# Redesigning a nanobody against an anti-sigma factor antagonist

The target is an anti-sigma factor antagonist from Streptosporangiales.

Target sequence: MYVQEVADLDVEVERGGPRARVHVIGELDKLTAPLLKESLTALFAEGRVDVVVDASLLDFCDSSGLWALVEHQRRVSAHAGSLTLVGVHGVLERVLEVTGLKAVFDGVVLA

Starting nanobody, numbered sequentially: QVQLVESGGGMVQPGGSLRLSCAASGFTVSDYLVSWVRRAPGKGPEWVSYIFDDGGHTLYADSVKGRFTISRDNAKNTLYLQMNSLKPEDTALYYCARLPDDGGGYLYWGQGTQVTVSS

A model of the two together, with the target as the first chain:
Amino acid sequence: MYVQEVADLDVEVERGGPRARVHVIGELDKLTAPLLKESLTALFAEGRVDVVVDASLLDFCDSSGLWALVEHQRRVSAHAGSLTLVGVHGVLERVLEVTGLKAVFDGVVLA
Amino acid sequence: QVQLVESGGGMVQPGGSLRLSCAASGFTVSDYLVSWVRRAPGKGPEWVSYIFDDGGHTLYADSVKGRFTISRDNAKNTLYLQMNSLKPEDTALYYCARLPDDGGGYLYWGQGTQVTVSS
Repeated sequence: MYVQEVADLDVEVERGGPRARVHVIGELDKLTAPLLKESLTALFAEGRVDVVVDASLLDFCDSSGLWALVEHQRRVSAHAGSLTLVGVHGVLERVLEVTGLKAVFDGVVLA
Repeated sequence: QVQLVESGGGMVQPGGSLRLSCAASGFTVSDYLVSWVRRAPGKGPEWVSYIFDDGGHTLYADSVKGRFTISRDNAKNTLYLQMNSLKPEDTALYYCARLPDDGGGYLYWGQGTQVTVSS
């Protein structure tokens, strides 16, 4: 039986709006956070400092995933930008609520 | 079994300093997002400071930024909060907390240590 290793996170970026929209799909953790960081860093390098992270299809997020989001919010905020989270549900919603980190982001919209 | 034991609280004059300690057992403190939380009389919890497992990055509430410093000693499995320039509004019961790391995990915290800032 063949079992193909599948990436646990997909990051899809939409650049066509007034804010870049980043879809995070699957599991955001220590192993997958670099994929998100790479996409966010690319947007920053393009001068895109207003970002929406769409977590509608995010199944899991741990502290490494949280730090990737917080780190980027701090980066864009230092350049008069913003990072909002939309489609927040399940694990991410619970973690933001119990940690109090919701206040770090420029907006948190539940699914 | 996860256990967190806070110490170092006490009564202090405004402008004074205290260092709180949080001795952790049942887990490795550097593997988790851990935080100091305080609850002032008649108020809900306020998350004061965080230290992340990834790289030891720190965050602070605006109310304590520049006055409080979170740190950890991995050899002793202990979290610290250095509190300088204390104000009466810092009076609270201070807890350390281990935050969930897998979405379904539990928030663990200790019994807390009382800090009272009064002339």

All structures and binding effects here are computed, not measured.

## Met52, Lys101, Gln103, Ala107

Problem: How does the nanobody fare with methionine in place of Phe52, lysine in place of Asp101, glutamine in place of Gly103 and alanine in place of Leu107?

Solution: It underperforms in silico, so the starting design remains the baseline, the best so far. Originally, Phe52 rests on target Trp67 and Gly103 makes a backbone hydrogen bond to target Arg94. The variant cannot be placed reliably, leaving its contacts unknown.

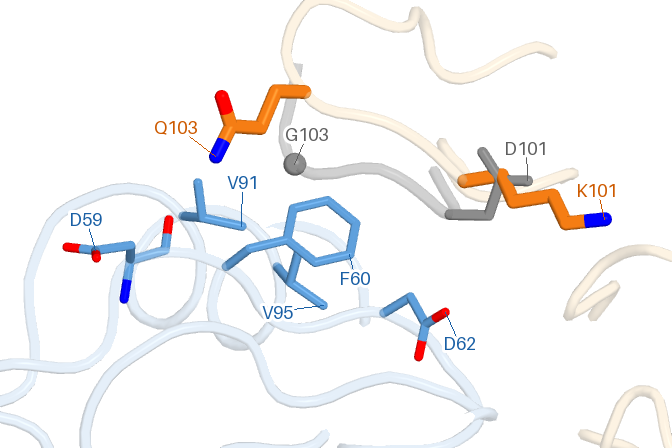
Gln103 and Lys101 overlaid on the baseline pose near target Phe60 and Asp62, with old side chains gray, new ones orange and target residues blue. Here and below, any dashes link polar atoms that lie close in one sampled model; a bond that most other predictions lack is treated as absent in the text.

## Ser54, Arg57, Ser100, Glu103

Problem: What about serine in place of Asp54, arginine in place of His57, serine in place of Pro100 and glutamate in place of Gly103?

Solution: These swaps are predicted to weaken binding. They remove the charge pairing with target Lys37 and the rings touching target Trp67 and Val98, but no dependable pose shows which loss matters.

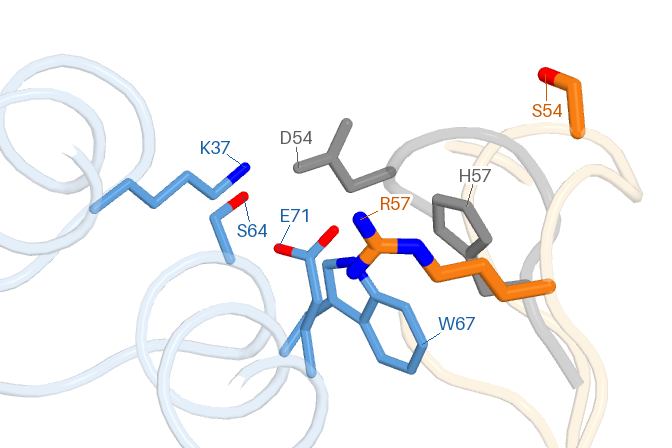
Arg57 and Ser54 overlaid on the baseline pose near target Lys37 and Trp67.

## Leu53, Glu55, Ser104, Ala105

Problem: What comes of leucine in place of Asp53, glutamate in place of Gly55, serine in place of Gly104 and alanine in place of Gly105?

Solution: The calculation favors this variant, which becomes the baseline. Leu53 trades a hydrogen bond for packing against target Ser63, and Ala105's methyl reaches target Arg94 and Val98. Glu55 and Ser104 make little or no contact. Elsewhere, binder Asp54 gains a salt bridge to target Lys30 and binder Leu107 meets target Val98, while binder Asp102 leaves target Phe60. Added nonpolar contact may help, though no swap is isolated.

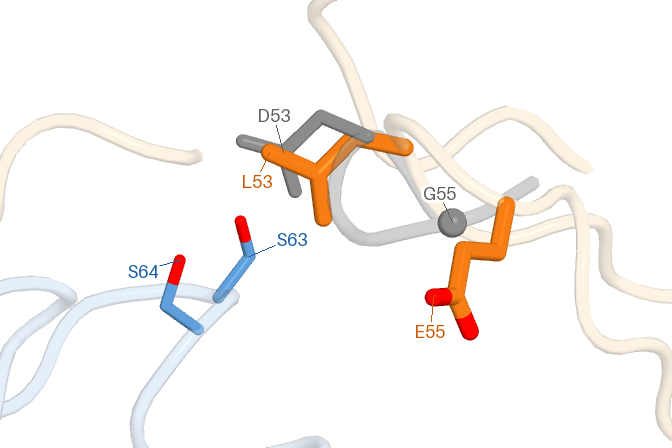
Leu53 and Glu55, with target Ser63 and Ser64.

## Ser58

Problem: Does serine in place of Thr58 matter?

Solution: It is expected to hurt. The backbone hydrogen bond to target Arg74 survives, but binder Ala105 loses target Val98, suggesting an indirect effect.

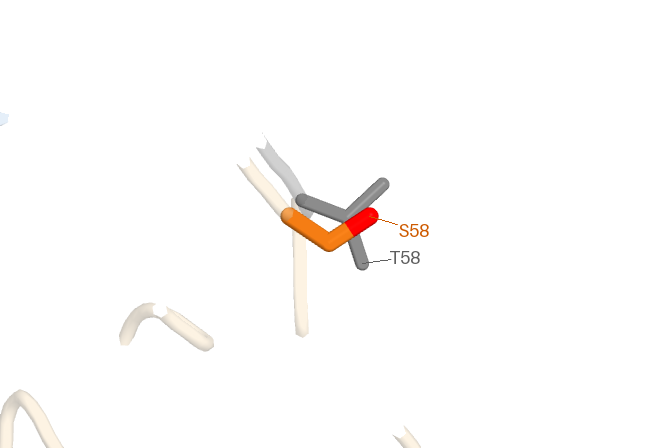
Serine in place of Thr58.

## Leu52, Lys59

Problem: How about leucine in place of Phe52 and lysine in place of Leu59?

Solution: The calculation strongly disfavors the pair and yields no trustworthy pose. Losing an aromatic ring against target Trp67 could be costly, as could bringing charge toward nonpolar target Val70.

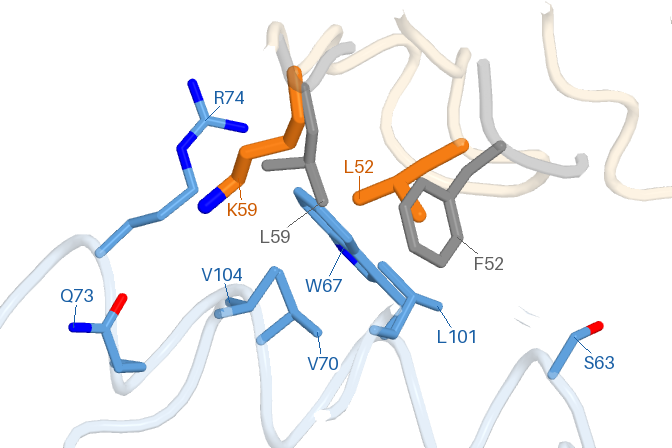
Lys59 and Leu52 overlaid on the baseline pose near target Trp67, Val70 and Arg74.

## Gly54, Leu103

Problem: What follows from glycine in place of Asp54 and leucine in place of Gly103?

Solution: Binding is predicted to weaken. The salt bridge partner of target Lys30 disappears and bulk is added near target Phe60 and Val91, though the new arrangement is uncertain.

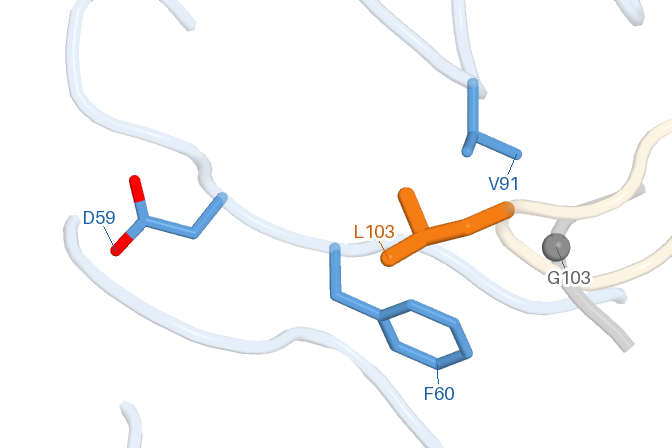
Leu103, with target Phe60 and Val91.

## Met34, Pro57

Problem: What do methionine in place of Val34 and proline in place of His57 do?

Solution: They outperform the baseline in silico, and both carry forward. Position 34 still makes no lasting target contact. Pro57 sits against target Trp67 as histidine did, while binder Phe52 gains target Val70 and binder Asp54 gains target Trp67. Proline may stiffen the loop usefully, but Met34 could also contribute.

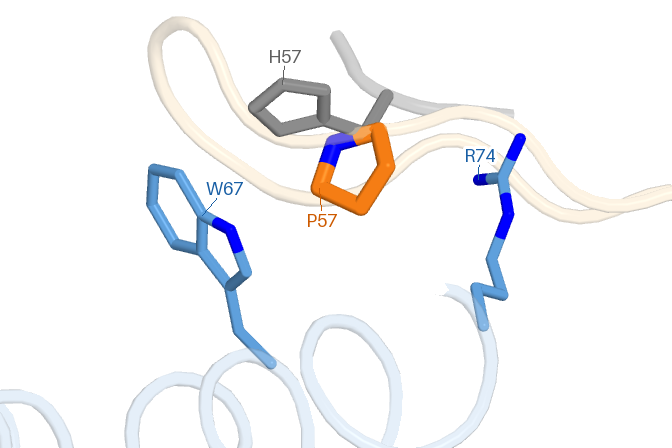
Pro57, with target Trp67 and Arg74.

## Asp100

Problem: What happens with aspartate in place of Pro100?

Solution: It is predicted to strengthen binding greatly and joins the baseline. Proline lay against target Val98, whereas aspartate has no stable target partner. However, binder Asp101 now presses against target Asp62 and Ser63, and binder Ala105 against target Val95. Removing proline's constraint plausibly lets the loop settle better.

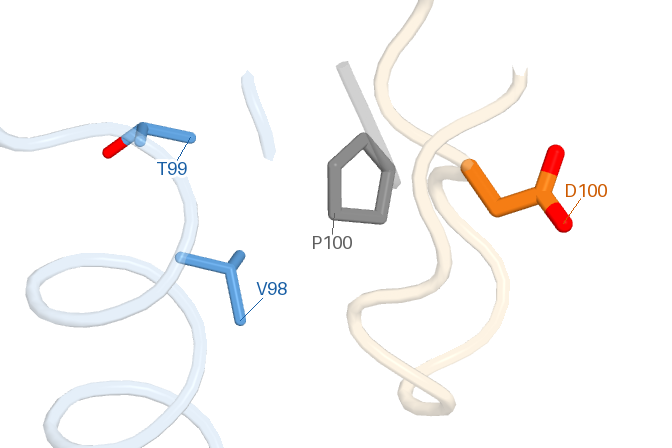
Asp100, with target Val98 and Thr99.

## Trp101

Problem: How does tryptophan in place of Asp101 fare?

Solution: It underperforms badly in silico. Tryptophan removes a negative charge beside target Asp62, reaches target Val95 and hydrogen-bonds to the backbone of target Cys61. Yet aspartate's hydrogen bonds to target Ser63 vanish, and they may be worth more. Binder Trp47 also loses target Gly100.

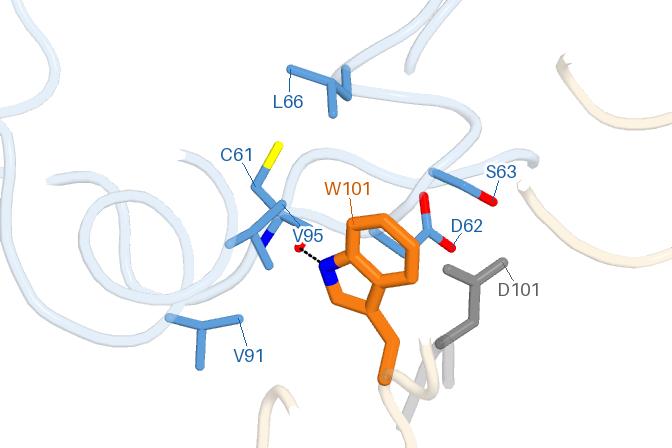
Trp101, with target Cys61, Asp62 and Ser63.

## Ile58, Gln99

Problem: What about isoleucine in place of Thr58 and glutamine in place of Leu99?

Solution: The pair is predicted to be very harmful. The positions keep their respective target partners, Arg74 and Thr99, so the contacts do not explain the result.

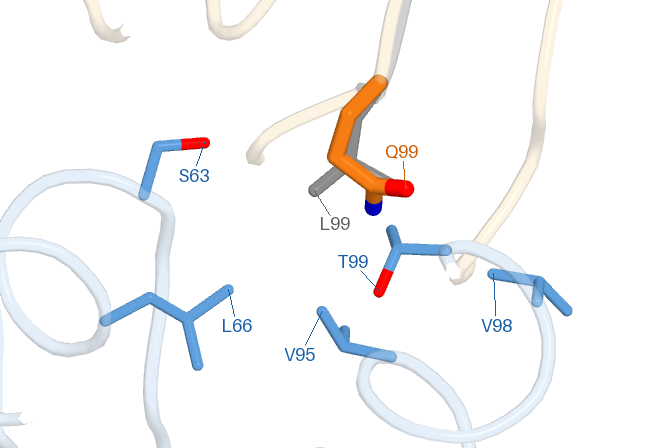
Gln99, with target Val95 and Thr99.

## Met59, Trp105

Problem: What comes of methionine in place of Leu59 and tryptophan in place of Ala105?

Solution: Predicted binding weakens sharply. Met59 keeps target Val70 but loses Arg74, while Trp105 leaves target Arg94 for Cys61, Asp62 and Ser63. Binder Phe52, Leu53 and Asp54 shed contacts with target Val70 or Trp67, perhaps because the bulky ring shifts the nanobody.

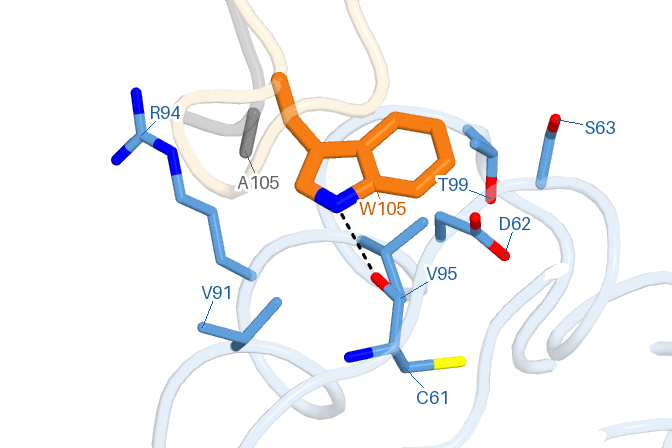
Trp105, with target Cys61, Ser63 and Val95.

## Phe50, Gly55, Leu57, Arg105

Problem: How about phenylalanine in place of Tyr50, glycine in place of Glu55, leucine in place of Pro57 and arginine in place of Ala105?

Solution: The calculation heavily disfavors them, and no credible pose emerges. Phenylalanine lacks the hydroxyl that bonds to target Thr99's backbone, and arginine might repel target Arg94.

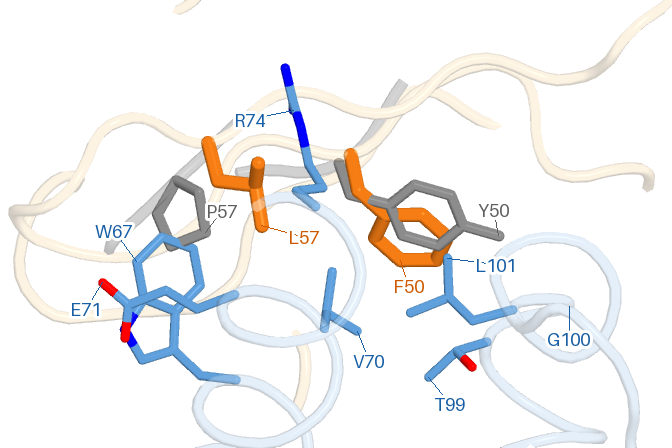
Phe50 and Leu57, with target Trp67 and Thr99.

## Glu103

Problem: What does glutamate in place of Gly103 do alone?

Solution: It is expected to hurt considerably. The backbone hydrogen bond to target Arg94 persists, so the contacts offer no explanation. The loop may need glycine's flexibility or small size.

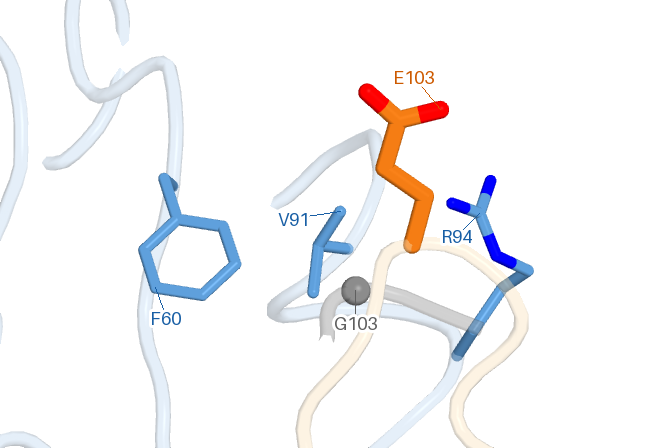
Glu103, with target Phe60, Val91 and Arg94.

## Leu50, Pro53, His58, Ser101

Problem: What follows from leucine in place of Tyr50, proline in place of Leu53, histidine in place of Thr58 and serine in place of Asp101?

Solution: The variant greatly underperforms in silico, with its placement unresolved. Disturbing the baseline's hydrogen bonds to target Thr99 and Ser63 is one possible cause.

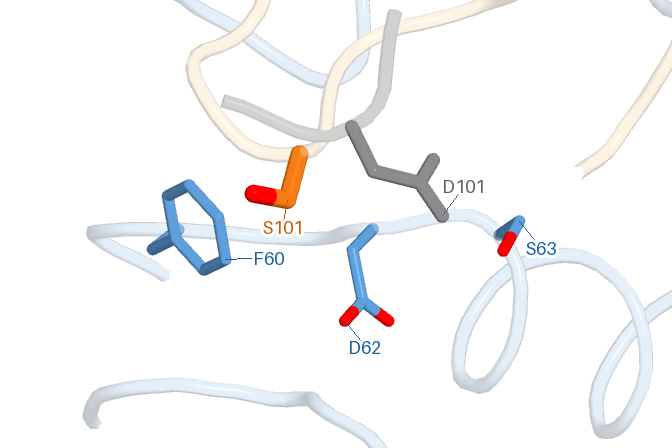
Ser101, with target Asp62 and Ser63.

## Asp53, Gly54, His57, Leu105

Problem: What happens with aspartate in place of Leu53, glycine in place of Asp54, histidine in place of Pro57 and leucine in place of Ala105?

Solution: Much weaker binding is predicted. His57 and Leu105 keep their predecessors' partners, and Asp53 hydrogen-bonds to target Ser63. But binder positions 53 and 54 release target Trp67, the bridge to target Lys30 goes, and packing thins at target Val70, Thr99 and Gly100.

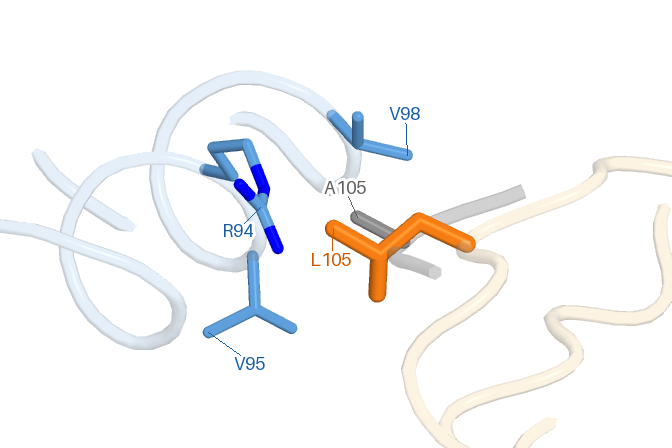
Leu105, with target Arg94, Val95 and Val98.

## Tyr53, Asp56, Ala57, Ile105

Problem: What about tyrosine in place of Leu53, aspartate in place of Gly56, alanine in place of Pro57 and isoleucine in place of Ala105?

Solution: The set is predicted to be highly harmful. Ile105 adds contact with target Val91 and Val98, but Tyr53 moves to target Ser64 and binder Asp54 loses target Lys30 and Trp67. The losses apparently outweigh the extra packing.

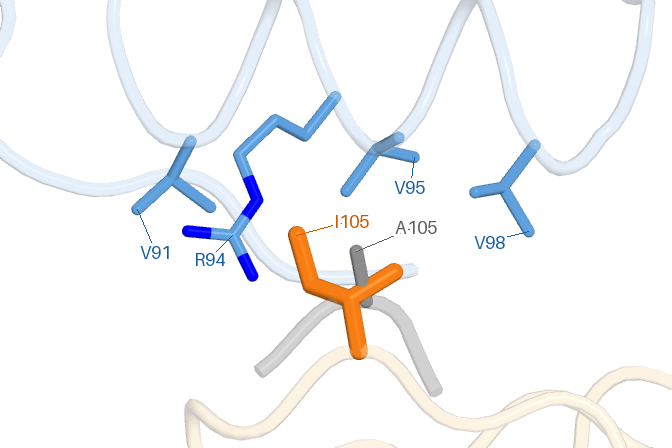
Ile105, with target Val91, Arg94, Val95 and Val98.

## Gln58, Thr103

Problem: How do glutamine in place of Thr58 and threonine in place of Gly103 fare?

Solution: They are strongly disfavored by the calculation. Gln58 still holds target Arg74, but Thr103 loses the backbone bond to target Arg94. Binder Leu99 gains target Ser63 and Val95 as binder Ala105 leaves the latter, suggesting a rearranged loop.

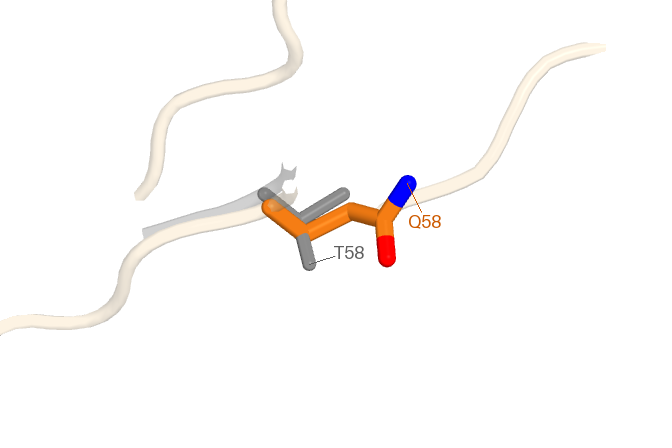
Glutamine in place of Thr58.

## Val33, Lys53, Gln58, Ala103

Problem: What comes of valine in place of Leu33, lysine in place of Leu53, glutamine in place of Thr58 and alanine in place of Gly103?

Solution: These swaps are expected to hurt severely. Without a reliable pose, charge near target Trp67 and the loss of glycine are only candidate causes.

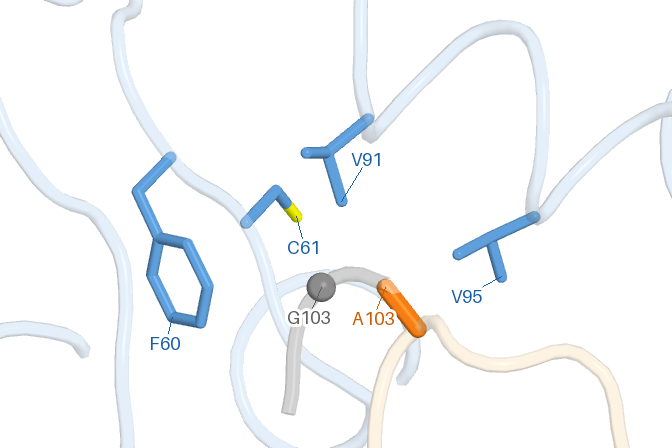
Ala103, with target Phe60 and Val91.

## The resulting design

The best design carries Met34, Leu53, Glu55, Pro57, Asp100, Ser104 and Ala105. It far outperforms the start in silico, with a confidently modelled interface.

Final sequence: QVQLVESGGGMVQPGGSLRLSCAASGFTVSDYLMSWVRRAPGKGPEWVSYIFLDEGPTLYADSVKGRFTISRDNAKNTLYLQMNSLKPEDTALYYCARLDDDGSAYLYWGQGTQVTVSS

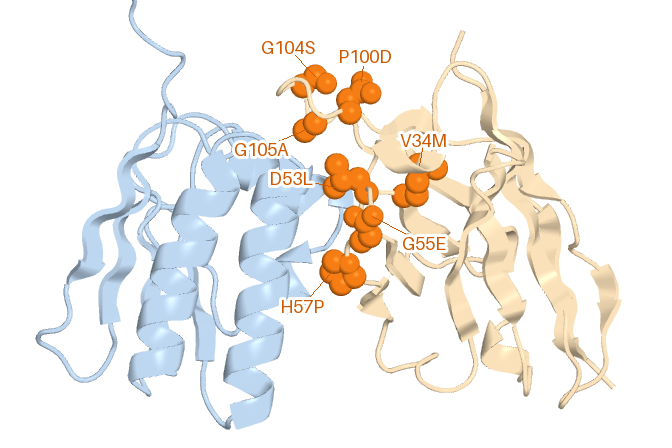
The final complex, with the target pale blue, the binder pale orange and changed side chains as orange spheres.

## What this target wants

The predictions favor aromatic and nonpolar side chains around target Trp67 and Val70, supplied by binder Phe52, Leu53, Pro57 and Leu59. Along the target stretch from Arg94 to Leu101, they favor binder Trp47, Tyr50, Leu99, Leu107 and a small Ala105.

The favored polar links join binder Asp54 to target Lys30, binder Asp101 to target Ser63, and binder Tyr50 to target Thr99. Binder Thr58 and Gly103 add backbone bonds to target Arg74 and Arg94, and aspartate is preferred over proline at binder position 100 despite lacking steady contact.

In the binder, single swaps argue against Ser58, Trp101 and Glu103. Combined swaps suggest, less firmly, avoiding bulk at position 105, any side chain at 103, and the removal of Tyr50, Phe52 or Asp54.